# Designing a minibinder against a putative endoribonuclease L-PSP protein

Target sequence: MARRLISSGSAFESAIGYSRAVVSGDWVFVSGCTGYDYAANTLPTGVVDQAEQCLRNIAAALTEANASVDDVVRVRYILPDRRDFPLVWPVLRRWFAAARPAATMMQAGLLEEAMKIEVEVMARKREGGAGGEAGEKMSDASEADVVNL

Starting minibinder: MSVEEIEELVEELAEKLEKLLEALDKGEIDIDDLIYKVGENGVLYFGDKYSDLYSEYIEKLKEFDDDSDIEEIREVLEEFVEELEEKAIEDAEQ

Predicted starting complex, target first:
């Protein structure tokens, strides 16, 4: 079995024994990402900005795995405060407009008080070759998105 | 969005929020359910353009608990709707 471990360069990966992502065959398993901006070493204050950064962190890991957010088939959202969840819906809808993954949403504590959301994804890489179906997929998605906009 | 469309959406939102307040007063939902639904309806009716406004009012509402005076909660909801309408009309006129 060919496994590839993707690292973000964090010392915690070595200290705890985890990877930013694991590629196994066509599957990519991305560790839970918070809204932490690793380049700036900061965490945005609000849940909307944290959600955006979560998806940027996820997208970066998927890109290193030769996948994209459009390949995501499973997602988990973890929020300490369920009252924040509707506020991030526009961010989540924008990032997952094409993928439309199976999802779990849950209220649970995170490791730091300032962390307001953590997002975990699984992706399955597409086989090589043309596979564009954008036209028909977009028409099916429009009704719910219009109401939410 | 036209001013008339904004006024219609605001009226629908206000009506939804009043029903939630009534449900809270009857004990059919708790304060956390109401707060969740306020954020939900803001996003559903007006999208992400006013996310800062939704966040501001959700933080205000988090100061209440199940023992809070319904009329104080109503005042905050009325302020939310009024400010949302004002910003939406201001944007439509620019």
């Amino acid at each position: 079995m060919a496994r590839r471990l993707i690292s973000s360069g964090s010392a915690f990966e070595s200290a705890i024994g985890y990877s930013r992502a694991v590629v196994s065959g066509d599957w990519v398993f991305v560790s839970g990402c918070t809204g932490y901006d690793y380049a700036a070493n900061t965490l945005p204050t609000g849940v909307v900005d944290q959600a955006e950064q979560c998806l940027r962190n996820i997208a970066a890991a998927l890109t290193e795995a030769n996948a994209s957010v459009d390949d995501v088939v499973r997602v988990r959202y973890i929020l300490p405060d369920r009252r924040d969840f509707p506020l991030v819906w526009p961010v989540l809808r924008r990032w997952f407009a094409a993928a439309r993954p199976a999802a779990t949403m849950m209220q649970a504590g995170l490791l730091e008080e300032a962390m307001k959301i953590e997002v975990e994804v699984m992706a399955r890489k597409r086989e090589g070759g043309a596979g564009g179906e954008a036209g028909e997929k977009m028409s099916d998605a429009s009704e719910a998105d219009v109401v939410n906009l | 969005m036209s001013v008339e469309e904004i006024e219609e959406l605001v009226e629908e939102l206000a009506e939804k929020l009043e029903k939630l307040l009534e449900a809270l007063d009857k004990g059919e939902i708790d304060i956390d359910d109401l707060i969740y639904k306020v954020g939900e309806n803001g996003v559903l009716y007006f999208g992400d353009k006013y996310s800062d406004l939704y966040s501001e009012y959700i933080e205000k509402l988090k100061e209440f608990d199940d023992d809070s005076d319904i009329e104080e909660i109503r005042e905050v909801l009325e302020e939310f709707v009024e400010e949302l309408e004002e910003k939406a009309i201001e944007d439509a006129e620019q």

All structures and binding outcomes described here come from computation, not from experiment.

## 1. D30->E, D32->P, E40->M, L44->V

The starting binder serves as the template, the best design so far. The swaps D30->E, D32->P, E40->M and L44->V sharply reduce its predicted binding.

In the template, binder D30 and D32 form salt bridges with target R82 and R83, respectively. Farther along helix 2, binder E40 rests on target P86 and W89, and binder L44 on target N148. The variant cannot be placed reliably. Proline may disturb the start of the helix, besides removing a charge pair, but no swap is tested alone. The template stays.

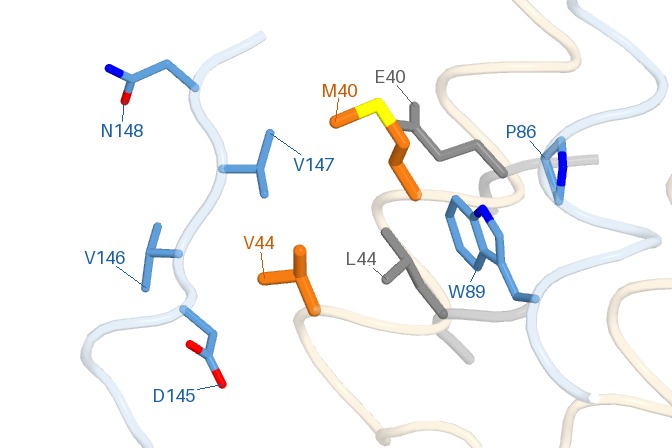
Binder swaps E40->M and L44->V near target P86, W89 and N148, with old side chains gray, new ones orange and target residues blue. The close-ups each come from a single predicted structure, whose polar contacts are dashed; the text goes by what most predictions agree on, which may be fewer bonds.

## 2. D32->N, Y36->N, L44->A, F46->V

With D32->N, Y36->N, L44->A and F46->V, all in helix 2, predicted binding is essentially unchanged.

Binder N32 lies against target R82 and R83 without a salt bridge. N36 only grazes the surface that tyrosine covered, and A44 and V46 just reach target N148. The binder also shifts: its L9 meets target L149, and its V43 gains contact with target W89 and a backbone hydrogen bond to target R93, while binder E40 and D48 leave target P86 and P90. Gains and losses may cancel. The swaps are not kept.

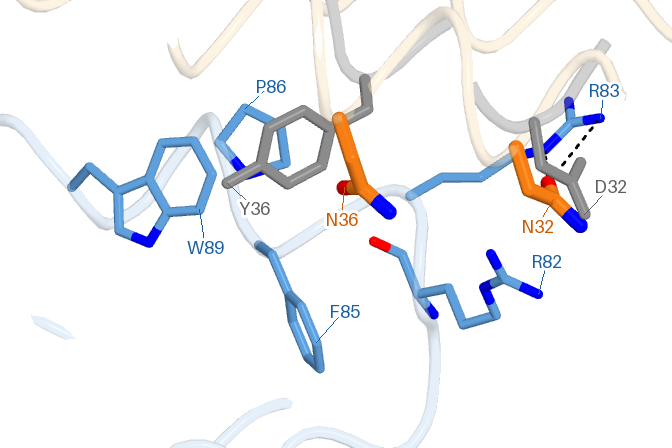
Y36->N and D32->N beside target R82, R83, P86 and W89.

## 3. I35->D

The single swap I35->D is strongly disfavored by the calculation.

Binder I35, in helix 2, leans against target R83, whereas the variant has no dependable pose. An acid might seem a natural partner for arginine, but arginine also has a hydrocarbon stem. Isoleucine probably covers that stem in a way that short, charged aspartate cannot. I35 stays.

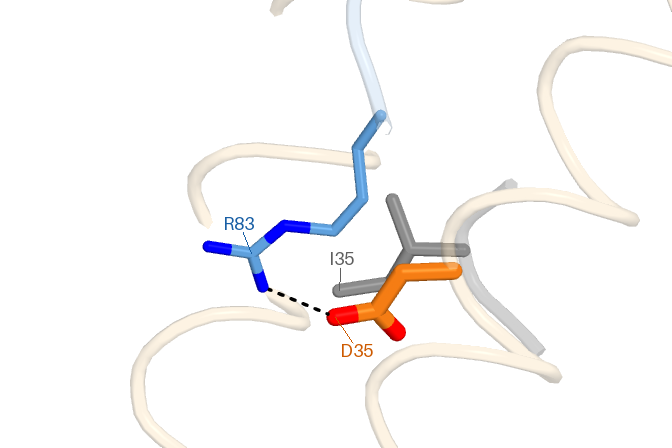
I35->D next to target R83.

## 4. D33->Q, G39->F, L44->F, F46->M

Combining D33->Q, G39->F, L44->F and F46->M in helix 2 sends computed binding far down.

In the template, binder D33 pairs with target R82, G39 skims target P86, L44 touches target N148, and F46 has no lasting contact. The variant's placement is uncertain. A lost salt bridge and a bulky ring in the space over target P86 are both plausible causes. None of the swaps is retained.

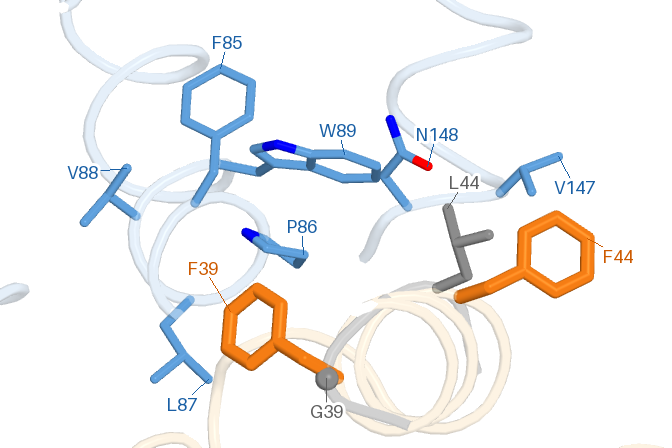
G39->F and L44->F, overlaid on the template's pose, near target P86, W89 and N148.

## 5. D33->Y, I35->Q, Y36->L

The variant carrying D33->Y, I35->Q and Y36->L ranks far lower.

This turn of helix 2 normally holds target R82, R83 and P86. The swaps remove an acid, make a hydrophobic side chain polar and take away an aromatic ring. No convincing complex emerges, and their separate effects are unknown. The template stands.

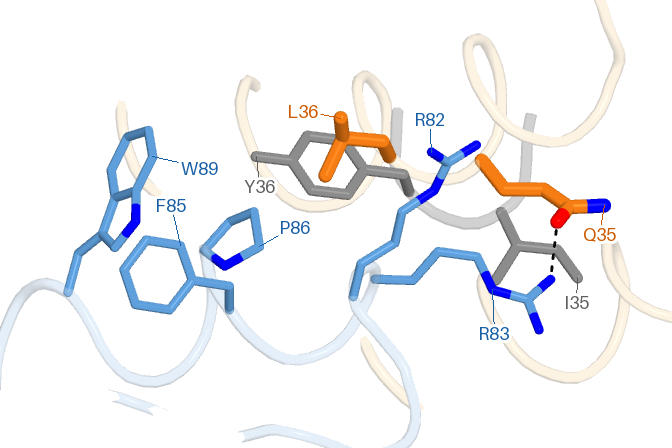
Y36->L and I35->Q with target R82, R83, P86 and W89.

## 6. D48->A

D48->A, in the loop after helix 2, is predicted to be beneficial.

Binder D48 sits against target P90 and forms a salt bridge with target R94. Alanine keeps only the proline contact. Exposed salt bridges often contribute little, and a small nonpolar group may suit the proline ring better than a carboxylate that must shed water. This variant becomes the template.

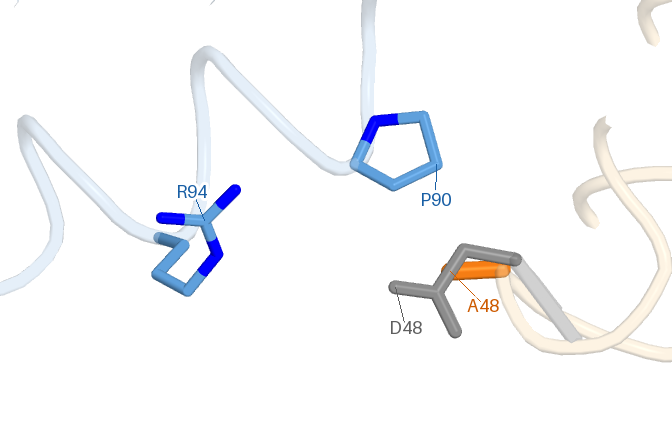
D48->A beside target P90 and R94.

## 7. Y36->L, A48->D, V81->A

Predicted binding is greatly reduced by Y36->L, A48->D and V81->A.

In the template, binder Y36 covers target R82 and P86, A48 touches target P90, and V81 in helix 4 has no steady partner on the target. The variant finds no reliable pose. Since A48->D merely restores the starting residue, the other swaps are implicated. Losing the tyrosine ring is the likelier cause, although V81->A could affect the binder's fold. All three are discarded.

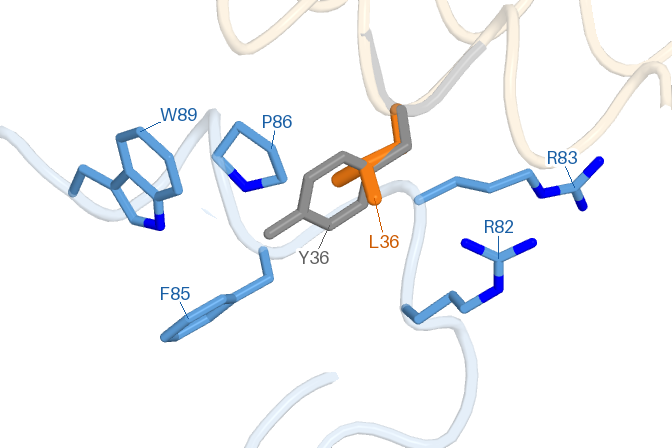
Y36->L, overlaid on the template's pose, near target R82, P86 and W89.

## 8. V43->L, S55->F, I58->W

The calculation heavily disfavors V43->L, S55->F and I58->W together.

Binder V43 rests on target P90. From helix 3, S55 brushes target V48 and L87, and I58 presses against target L87. Every swap adds bulk, so crowding is a reasonable guess, but there is no trustworthy model of the new contacts. The template is retained.

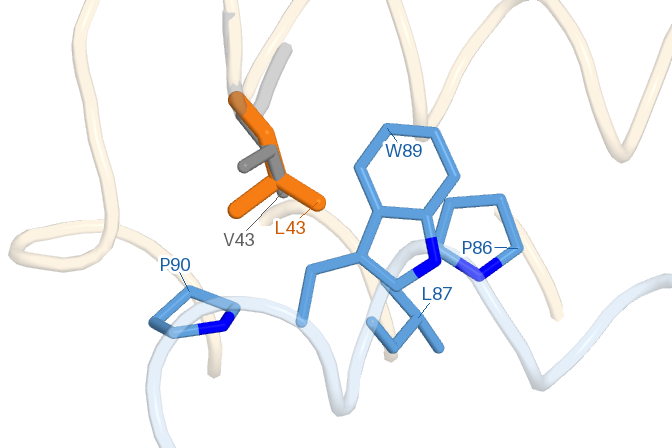
V43->L, overlaid on the template's pose, with target P86, L87, W89 and P90.

## 9. G39->A, E40->A, L53->V, S55->V

With G39->A, E40->A, L53->V and S55->V, computed binding goes up.

Binder A39 settles onto target P86, which glycine hardly reached, and A40 keeps the contacts with target P86 and W89 without a charge. V53 stays off the interface, and V55, like serine, only brushes target V48 and L87. Elsewhere, binder L44 gains target W89 and binder Y54 loses target L87. The alanines may fit this nonpolar patch while stabilizing helix 2, though neither is tested alone. All four swaps enter the template.

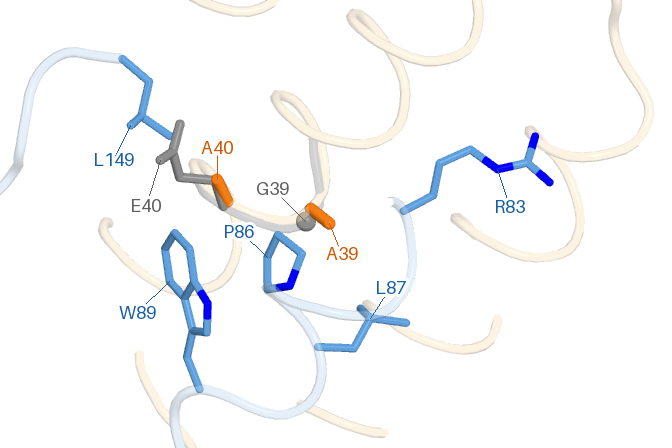
E40->A and G39->A near target P86, L87 and W89, with the old binder overlaid on the new pose.

## 10. Y36->W

On its own, Y36->W is predicted to be deleterious.

In this template, binder Y36 lies on target P86. Tryptophan spreads across target R82, R83, P86, W89 and L149 and hydrogen-bonds to the backbone of R82. These richer contacts do not explain the result, a reminder that touching more need not mean fitting better. Y36 stays.

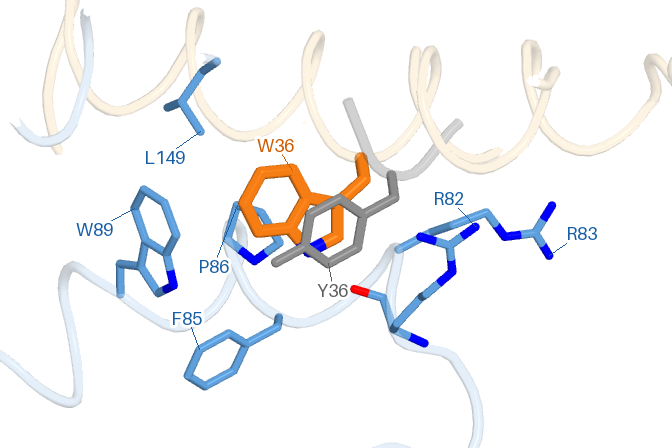
Y36->W among target R82, R83, P86, W89 and L149.

## 11. E7->Y, K49->G, S51->E

The swaps E7->Y, K49->G and S51->E improve predicted binding.

Binder positions 7, in helix 1, and 49, in the loop, make no lasting target contact before or after. In helix 3, E51 lies against target P90, which serine scarcely reached, while binder A48 draws away from it. Glutamate's longer stem may cover the ring better, or glycine may let the loop relax. All three swaps are carried forward.

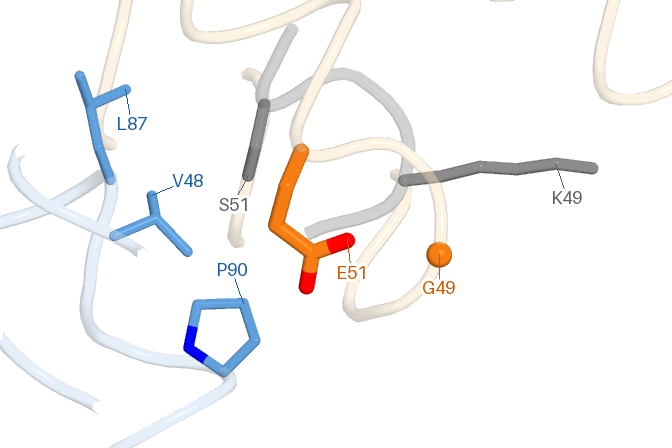
S51->E and K49->G with target V48, L87 and P90.

## 12. E5->K, Y50->L, E93->L

Together, E5->K, Y50->L and E93->L are predicted to be neutral.

These binder positions lie in helix 1, the loop before helix 3, and helix 4. None engages the target steadily in either design, which is consistent with the outcome. The template does not change.

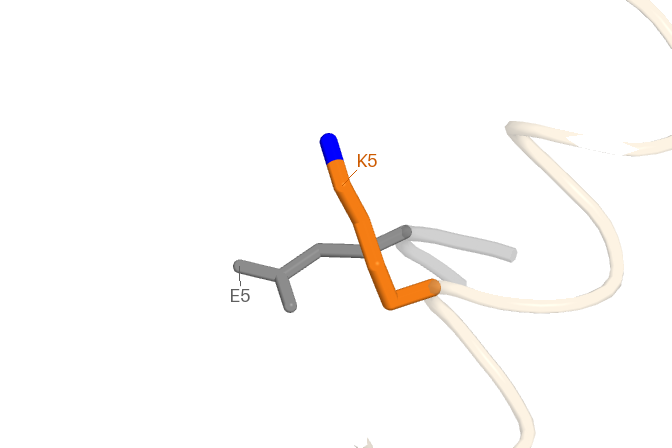
E5->K, with no target residue near enough to be drawn.

## 13. V43->K

Computed binding goes down steeply with V43->K.

Binder V43 now nestles against target W89 and P90, and the lysine variant cannot be positioned with confidence. A compact hydrophobic side chain suits these rings, whereas lysine probably brings both excess length and a charge that is costly to bury. V43 is kept.

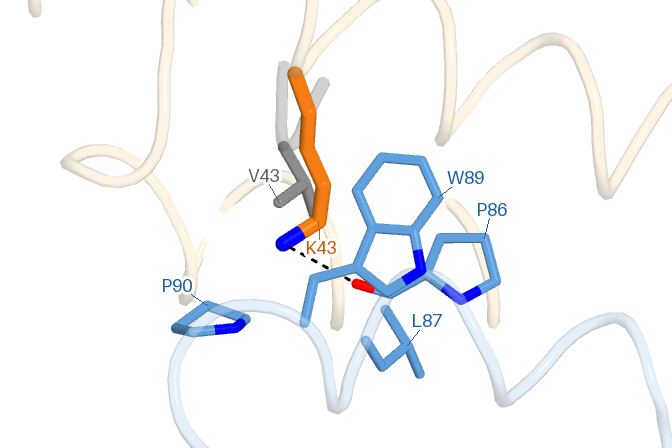
V43->K facing target P86, L87, W89 and P90.

## 14. E28->L, A40->K, N41->Q, A48->D

The variant with E28->L, A40->K, N41->Q and A48->D ranks lower.

Binder positions 28 and 41 remain off the interface. K40 keeps alanine's contacts with target P86 and W89, while D48 closes onto target P90 and forms a salt bridge with target R93. Binder V43 gains target P86, and binder D32 loses its packing against target R83. Charges beside the nonpolar patch may be the cost, in line with variant 6, but the swaps cannot be separated. None is adopted.

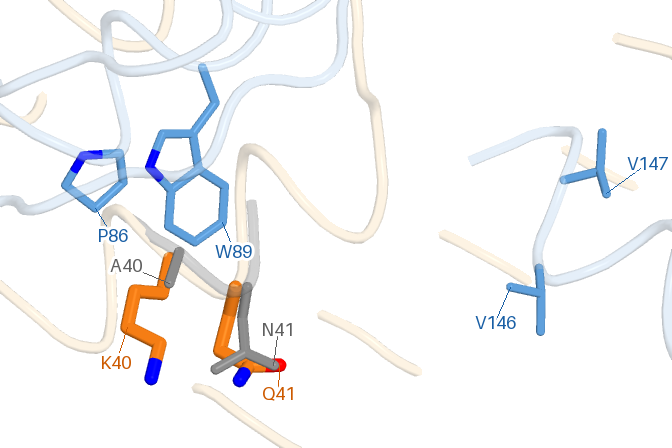
A40->K and N41->Q near target P86, W89, V146 and V147.

## 15. I35->E

I35->E is disfavored by the calculation.

Binder E35 still lies along target R83 and adds a salt bridge to it. Binder D32 gains a salt bridge to target R82 but loses its packing against R83, and binder V43 gains target P86. The penalty is milder than that of aspartate on the starting template, perhaps because glutamate's longer stem preserves some nonpolar contact. Both acids rank below isoleucine, which stays.

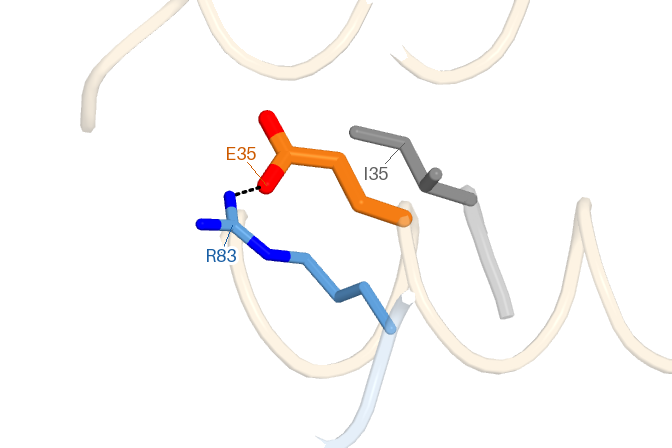
I35->E next to target R83.

## What the target wants

The best design is variant 11, which ranks far higher than the start. It carries E7->Y, G39->A, E40->A, D48->A, K49->G, S51->E, L53->V and S55->V, and its interface is predicted with confidence.

Final sequence: MSVEEIYELVEELAEKLEKLLEALDKGEIDIDDLIYKVAANGVLYFGAGYEDVYVEYIEKLKEFDDDSDIEEIREVLEEFVEELEEKAIEDAEQ

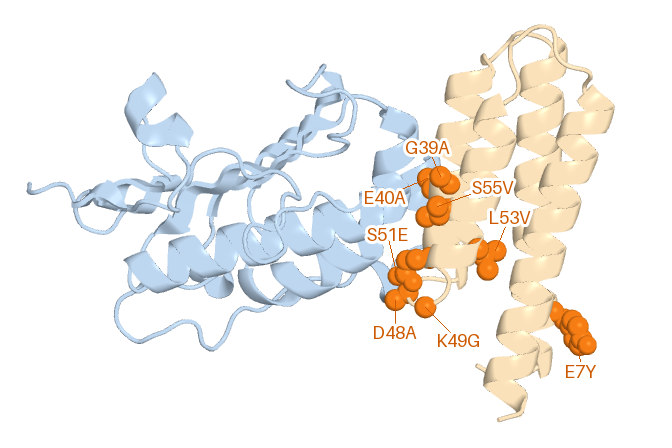
The final complex, with the target pale blue, the binder pale orange and side chains that differ from the start as orange spheres.

The predictions favor a binder that lays compact nonpolar side chains on target P86, W89 and P90. Helix 2 supplies A39, A40 and V43, flanked by Y36 on target R82 and P86 and by L44 on target V146. Binder I35 is preferred over either acid against target R83. From helix 3, E51 reaches target P90 and I58 covers target L87, while loop position 48 does better with alanine than aspartate.

Charge pairs cluster at one end of the modelled interface: binder D32 with target R83, binder D33 with target R82, and binder K62 with target D81 and D84. Their individual worth is untested.

The calculations argue most clearly against an acid at binder position 35, tryptophan at 36 and lysine at 43. Combined swaps also cast doubt on leucine at 36 and large aromatics at 39, 55 and 58. On this surface, predicted binding appears to reward a close nonpolar fit more than extra bulk or an extra salt bridge.